# Editing a nanobody against a KTSC domain-containing protein

Target, a KTSC domain-containing protein: MSETTAPRIRLDDVESSQIHSIGHDPATSTLAIRFTKGYGAKRGPGSLYHYSNFSPAEFEAFKAADSLGKHFGQYIKPFPAKYPYHKVAEEQQAA

Starting nanobody, numbered sequentially: QVQLVETGGGLVQPGGSLRLSCTASGFTDTNMPMNWVRQAPGKGLEWLSGITGNGKVTYYVDSVKGRFTISRDNAKNTLYLQMNSLQPDDTAVYFCARVGDDPDDPEGEFAYWGQGTQVTVSS

Modelled complex:
Amino acid sequence: MSETTAPRIRLDDVESSQIHSIGHDPATSTLAIRFTKGYGAKRGPGSLYHYSNFSPAEFEAFKAADSLGKHFGQYIKPFPAKYPYHKVAEEQQAA
Amino acid sequence: QVQLVETGGGLVQPGGSLRLSCTASGFTDTNMPMNWVRQAPGKGLEWLSGITGNGKVTYYVDSVKGRFTISRDNAKNTLYLQMNSLQPDDTAVYFCARVGDDPDDPEGEFAYWGQGTQVTVSS
Repeated sequence: MSETTAPRIRLDDVESSQIHSIGHDPATSTLAIRFTKGYGAKRGPGSLYHYSNFSPAEFEAFKAADSLGKHFGQYIKPFPAKYPYHKVAEEQQAA
Repeated sequence: QVQLVETGGGLVQPGGSLRLSCTASGFTDTNMPMNWVRQAPGKGLEWLSGITGNGKVTYYVDSVKGRFTISRDNAKNTLYLQMNSLQPDDTAVYFCARVGDDPDDPEGEFAYWGQGTQVTVSS
């Protein structure tokens, strides 16, 4: 239903070895996380995931965490039924 | 070897209470977040509640808020679900579950499950 037309979510780069960038759409309560991929000097942006049911207050707490990777592993990843998620299909797009 | 074992299920009348326990053994990290999930006869899995590793943050599906309470005792490696005001549609097998601990895997699939404990609410 709602996932068929979800808008793109602006991502901001962050300082983390696991997470490349994060964003949030408060209208849909959707958290976006782009994870890192690669090793060493080739480390760069990897897969994009959207997490539903993620309130603006939860996003502020996530942004404020001392470690975004640790916060994800403690509060978000372990609760997939609370935060339903999907890997966003991405295409190299001209149109 | 790692293991999750649920106990405390049984037959109870409508309006009654039960406390479920889930004891973890063999895990090297005893402070991992945990979840309760149930499966009613002929139905799919329904997540009920989750709790953070330190026990300070809890989550519930709306249908059990105010009736069910998740808690944990990390010294005993034990997770609890207190269930009050039970009704016939709470009849199910109840499982404790946790996600895998691979730090490179962003997906939160439940990797470890107990065998489950039957709860039957019937007059």

All structures and effects of edits here are inferred from computational predictions, not measured.

## Round 1: Y59A+G108S

The binder's Tyr59, in CDR2, rests against target Phe79 and Lys82, while Gly108, in CDR3, makes a backbone hydrogen bond to target Tyr85. Together, the edits are predicted to destabilize the complex severely, so the starting design remains the parent.

No reliable binding pose emerges. Alanine may leave a gap, or serine may strain a loop that needs glycine's flexibility.

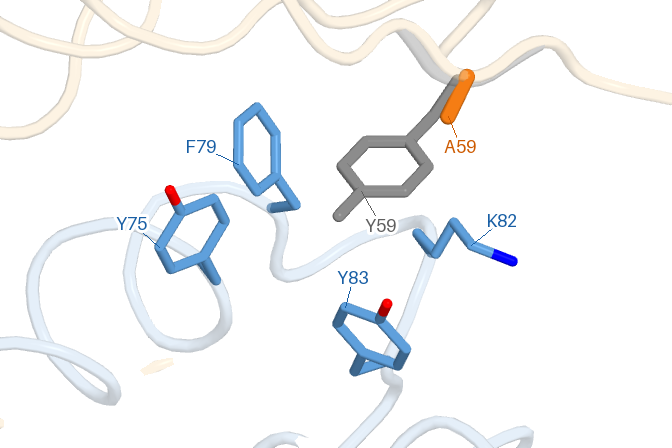
Y59A overlaid on the parent's pose, with the old side chain gray, the new one orange, and target Tyr75, Phe79, Lys82 and Tyr83 blue. Dashes in these pictures mark polar contacts in a single prediction; a bond that most other predictions lack is treated as absent in the text.

## Round 2: T52S+D105S

Thr52 in CDR2 touches target Tyr75 and Phe79, and Asp105 in CDR3 has a backbone hydrogen bond to target Lys77. This pair is predicted to stabilize the complex, and both edits carry forward.

Ser52 touches only Tyr75, and Ser105 keeps the backbone bond. Binder Asn35 now reaches target Phe79, while target Tyr75 gains packing from binder Val57 and a hydrogen bond to its backbone from binder Tyr59. Losing threonine's methyl may let CDR2 settle closer, though either edit could be responsible.

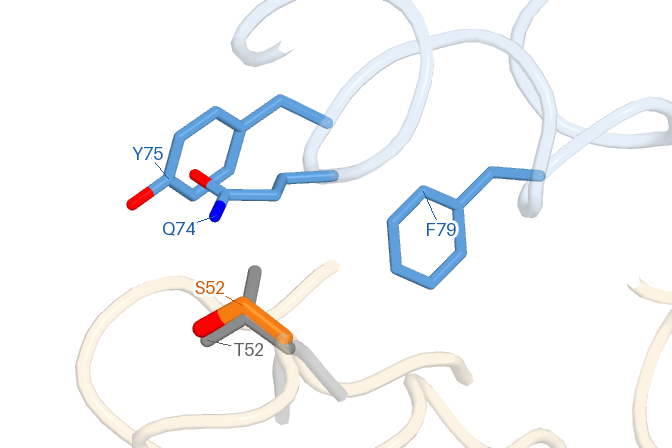
T52S beside target Gln74, Tyr75 and Phe79.

## Round 3: P33M

Pro33 in CDR1 lies against target Pro78 and Phe79. Methionine is predicted to destabilize the complex greatly and is dropped.

The variant cannot be placed with confidence. Proline's compact, rigid ring probably fits these target rings better than a long, flexible chain does.

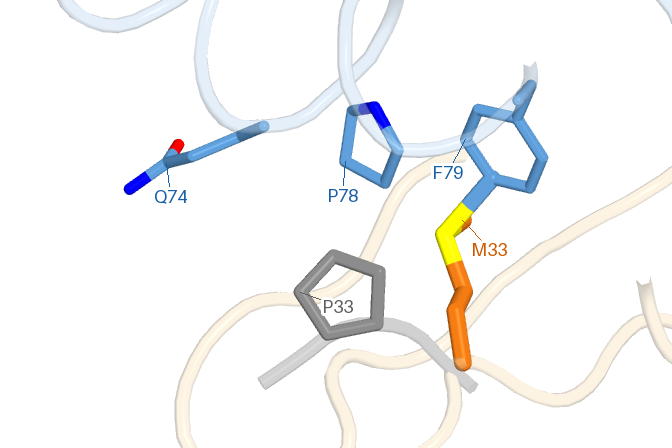
P33M near target Gln74, Pro78 and Phe79.

## Round 4: P33W+D102W

Pro33, the partner of target Pro78 and Phe79, now changes alongside CDR3's Asp102, which has a backbone hydrogen bond to target Lys77. The prediction is a strongly destabilized complex, and the parent stays.

The binding mode is uncertain. Crowding at position 33 would agree with round 3, but Trp102 may contribute too.

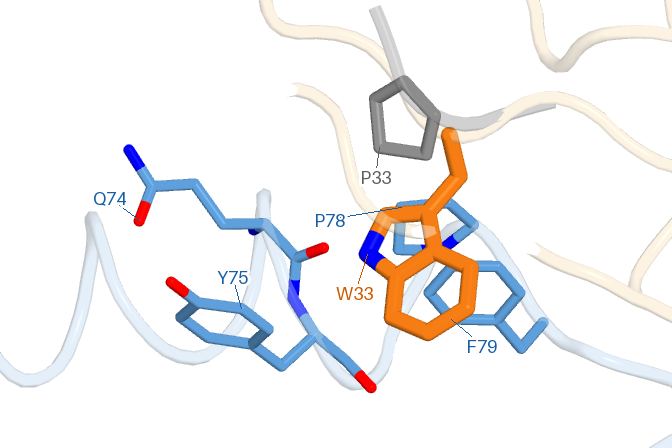
P33W superimposed on the parent's pose, with target Gln74, Tyr75, Pro78 and Phe79.

## Round 5: E107A

Glu107 in CDR3 hydrogen-bonds to target Tyr49 and lies against both it and target Tyr85. Shortening it is predicted to destabilize the complex, so glutamate stays.

Ala107 retains only the Tyr85 contact. Binder Pro106 gains a backbone hydrogen bond to target Tyr51 but loses target Phe72. Glutamate likely supplies both reach and a hydrogen-bond acceptor for Tyr49.

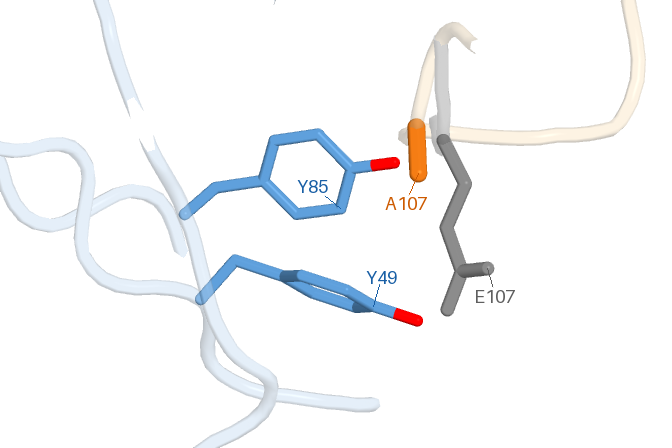
E107A with target Tyr49 and Tyr85.

## Round 6: M32F

Met32 in CDR1 has no consistent contact with the target. Phenylalanine here is predicted to stabilize the complex and joins the parent.

Phe32 makes no lasting contact either, and binder Tyr59 loses touch with target Tyr83, so the contacts do not explain the gain. The ring might brace CDR1 next to Pro33.

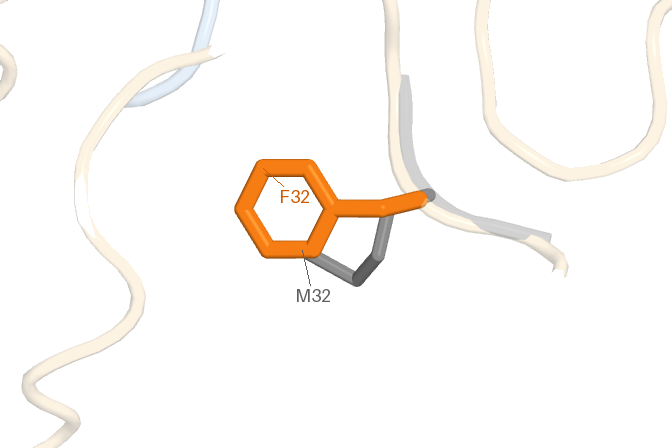
M32F, with no target residue near enough to draw.

## Round 7: Y59I

Binder Tyr59 sits against target Phe79 and Lys82 and hydrogen-bonds to the backbone of target Tyr75. A large destabilization is predicted with isoleucine, and the parent is retained.

Ile59 still touches Phe79 and Lys82 but cannot form that bond. Binder Asn35 also loses target Phe79, and framework Trp47 loses target Lys82. A branched aliphatic chain may be a poor substitute for a flat ring here.

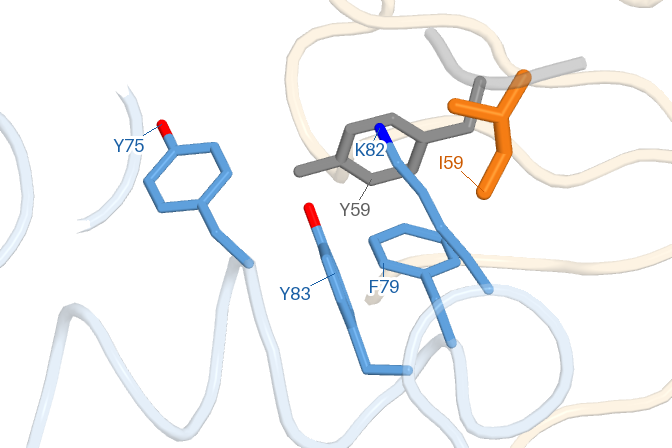
Y59I among target Tyr75, Phe79, Lys82 and Tyr83.

## Round 8: T30S+Y59H

Thr30 in CDR1 has no persistent target partner, whereas Tyr59 engages target Phe79, Lys82 and the Tyr75 backbone. The combination is predicted to stabilize the complex and becomes the parent.

Ser30 remains unengaged, His59 keeps Phe79 and Lys82, and binder Pro106 gains a backbone hydrogen bond to target Tyr51. As with isoleucine, the Tyr75 bond and binder Asn35's packing on Phe79 disappear. That suggests ring shape matters more at position 59 than the bond, although histidine's effect is not separated from serine's.

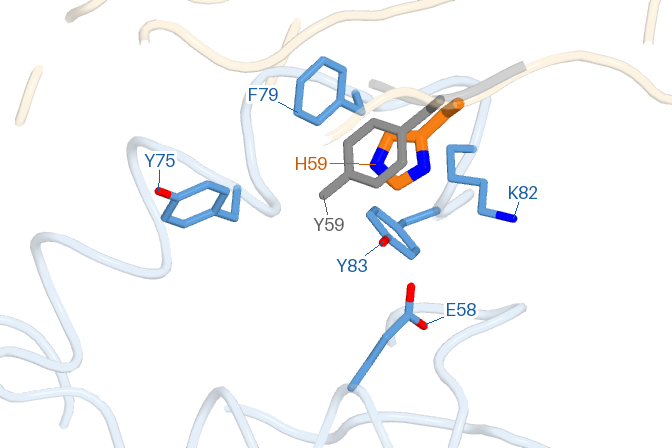
Y59H with target Glu58, Tyr75, Phe79, Lys82 and Tyr83.

## Round 9: G100D

Gly100 in CDR3 only grazes target Lys77. Predicted stability is essentially unchanged, and the edit is not kept.

Asp100's contact is just as marginal, so its negative charge apparently gains little from the lysine.

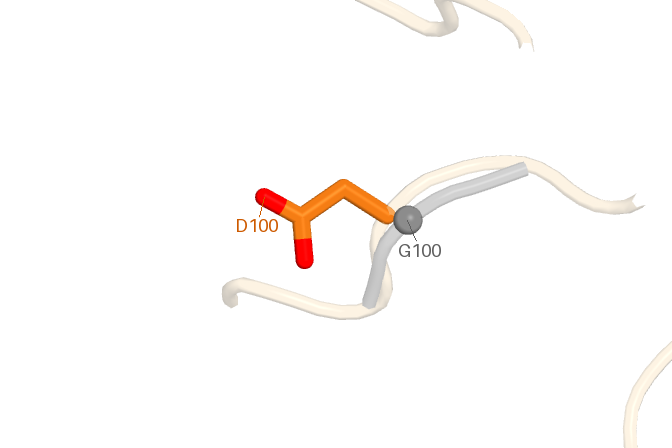
G100D, with no target residue within drawing range.

## Round 10: E109Y

Glu109 in CDR3 brushes target Tyr85. Tyrosine is predicted to leave the complex about as stable as before, so the parent stands.

Tyr109 finds no regular partner, and binder Pro106 loses its bond to target Tyr51. Side chain 109 seems peripheral.

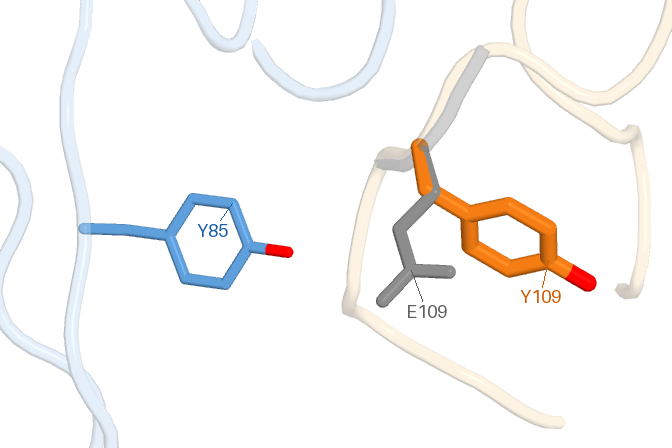
E109Y near target Tyr85.

## Round 11: N35R+I51L

Asn35 in CDR1 hydrogen-bonds to the backbone of target Pro78, and Ile51 in CDR2 skims target Phe79. These edits are predicted to destabilize the complex sharply and are discarded.

No dependable pose results. Arginine is plausibly too long for asparagine's close-range bond, though Leu51 could also disturb CDR2.

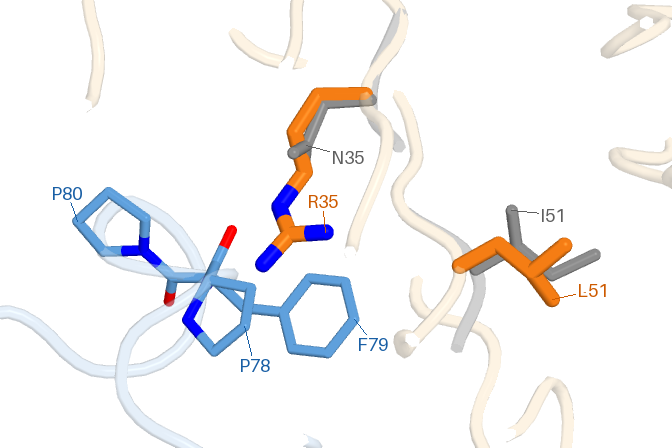
N35R+I51L laid onto the parent's pose, with target Pro78, Phe79 and Pro80.

## Round 12: N35Q+P106M

Binder Asn35 bonds to the target's Pro78 backbone. Pro106 in CDR3 nestles among target Phe35, Tyr49 and Phe72, with a backbone hydrogen bond to target Tyr51. Replacing both is predicted to destabilize the complex heavily, and neither edit survives.

The pose is too uncertain to assign contacts. Glutamine may overshoot its partner, while methionine gives up a ring that may both shape CDR3 and suit the aromatic pocket.

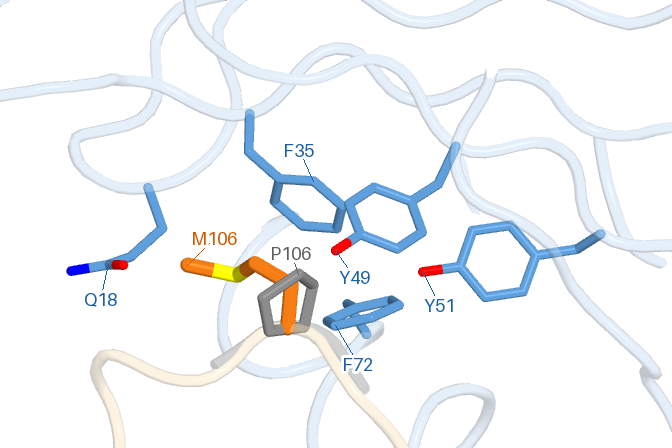
P106M with target Gln18, Phe35, Tyr49, Tyr51 and Phe72.

## Round 13: I51V+P103Q

Ile51 in CDR2 and Pro103 in CDR3 make only glancing contact with target Phe79 and Gln18, respectively. No appreciable change in stability is predicted, and the parent carries on.

Both replacements touch those residues just as lightly. Binder Pro106 loses its bond to target Tyr51, which, as in round 10, appears dispensable.

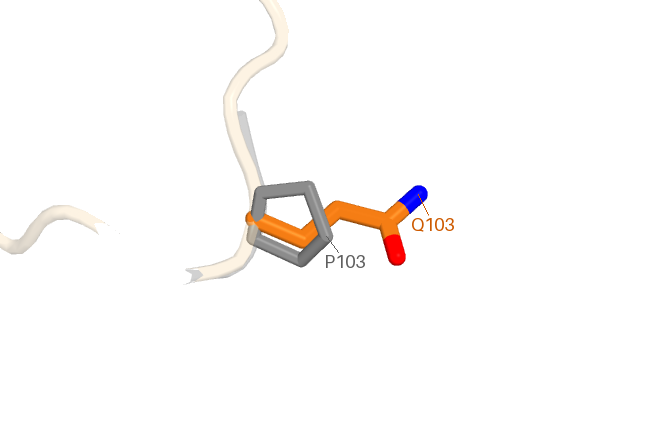
P103Q, with no target residue close enough to show.

## Round 14: H59Y+E107P

Binder His59 contacts target Phe79 and Lys82, while Glu107 bonds to target Tyr49 and leans on it and Tyr85. The complex is predicted to be greatly destabilized, so the parent is kept.

The variant has no convincing pose. Earlier parents accommodated Tyr59, making Pro107 the likelier cause: it removes the carboxylate and constrains the backbone. The pair does not isolate it, however.

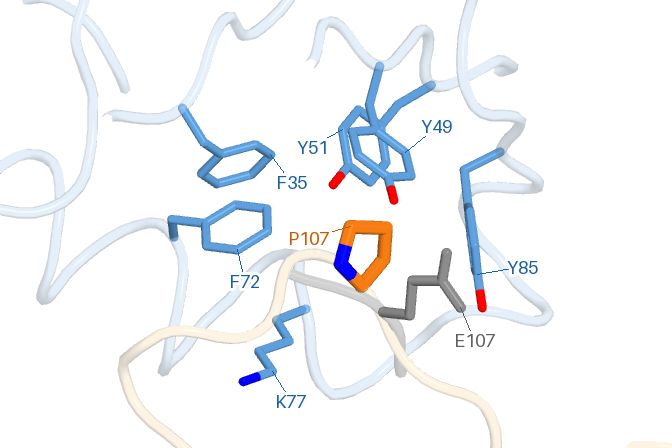
E107P with target Phe35, Tyr49, Tyr51, Phe72, Lys77 and Tyr85.

## Round 15: V99A+E107A

In CDR3, Val99 meets target Pro78 and Pro80, and Glu107 engages target Tyr49 and Tyr85. Trimming both is predicted to destabilize the complex severely, and the edits are set aside.

Ala99 keeps only Pro78, Ala107 keeps only Tyr85, and binder Pro106 loses target Phe72. E107A alone cost less on an earlier parent, suggesting that V99A adds to the damage.

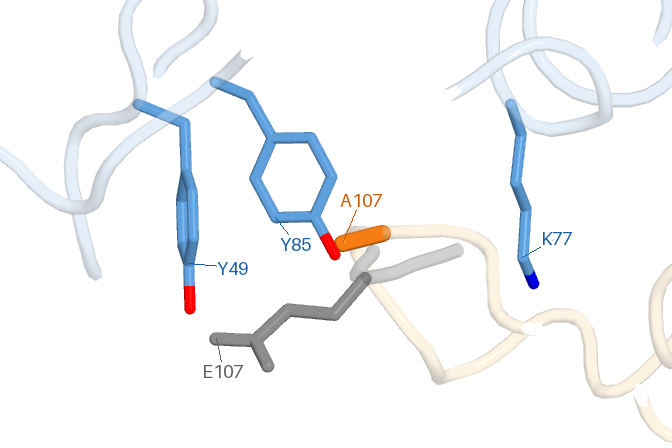
E107A beside target Tyr49, Lys77 and Tyr85.

## Round 16: V99A

Binder Val99, set against target Pro78 and Pro80, now changes alone. This is enough for a large predicted destabilization, so valine stays.

Ala99 again reaches Pro78 but not Pro80. Valine's methyl groups probably fill a hydrophobic space beside the prolines that alanine leaves open.

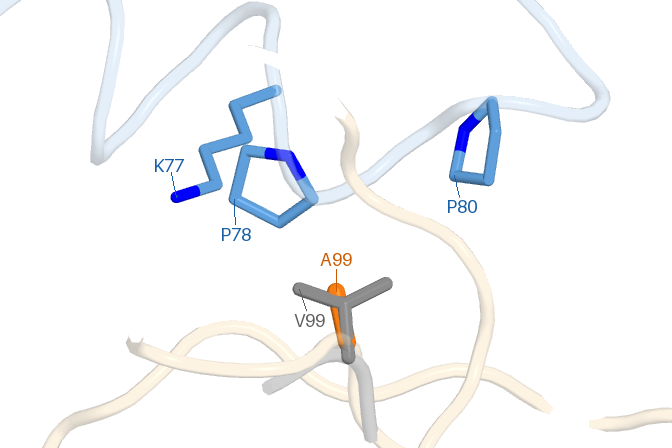
V99A with target Lys77, Pro78 and Pro80.

## The resulting design

The best design is the round 8 parent, T30S+M32F+T52S+Y59H+D105S. Its interface is confidently modelled, and its complex is predicted to be far more stable than the starting one.

Final sequence: QVQLVETGGGLVQPGGSLRLSCTASGFTDSNFPMNWVRQAPGKGLEWLSGISGNGKVTHYVDSVKGRFTISRDNAKNTLYLQMNSLQPDDTAVYFCARVGDDPDSPEGEFAYWGQGTQVTVSS

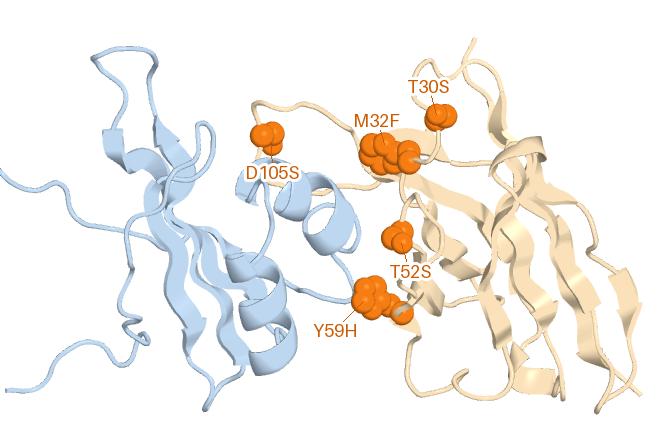
The whole final complex, with the target pale blue, the binder pale orange and side chains that differ from the start as orange spheres.

## What this target wants from a binder

The predictions favor a close fit around the target loop from Lys77 to Lys82. On the binder, that means compact Pro33, valine's hydrophobic bulk at 99, a flat ring such as histidine or tyrosine at 59, and probably the short amide of Asn35. Binder Trp47 and Phe110 also touch this loop but were never varied.

At the target's aromatic patch of Phe35, Tyr49, Phe72 and Tyr85, the predictions favor a long hydrogen-bond acceptor at binder position 107. The flanking Pro106 and Gly108 look worth keeping, although each was only changed in a pair.

Avoid enlarging binder positions 33 or 35, shrinking 99 or 107, or removing the ring at 59. Edits at the marginal positions 100, 103 and 109 make little difference. The predicted gains come from modest changes around the existing contacts: Phe32, Ser52 with Ser105, and Ser30 with His59.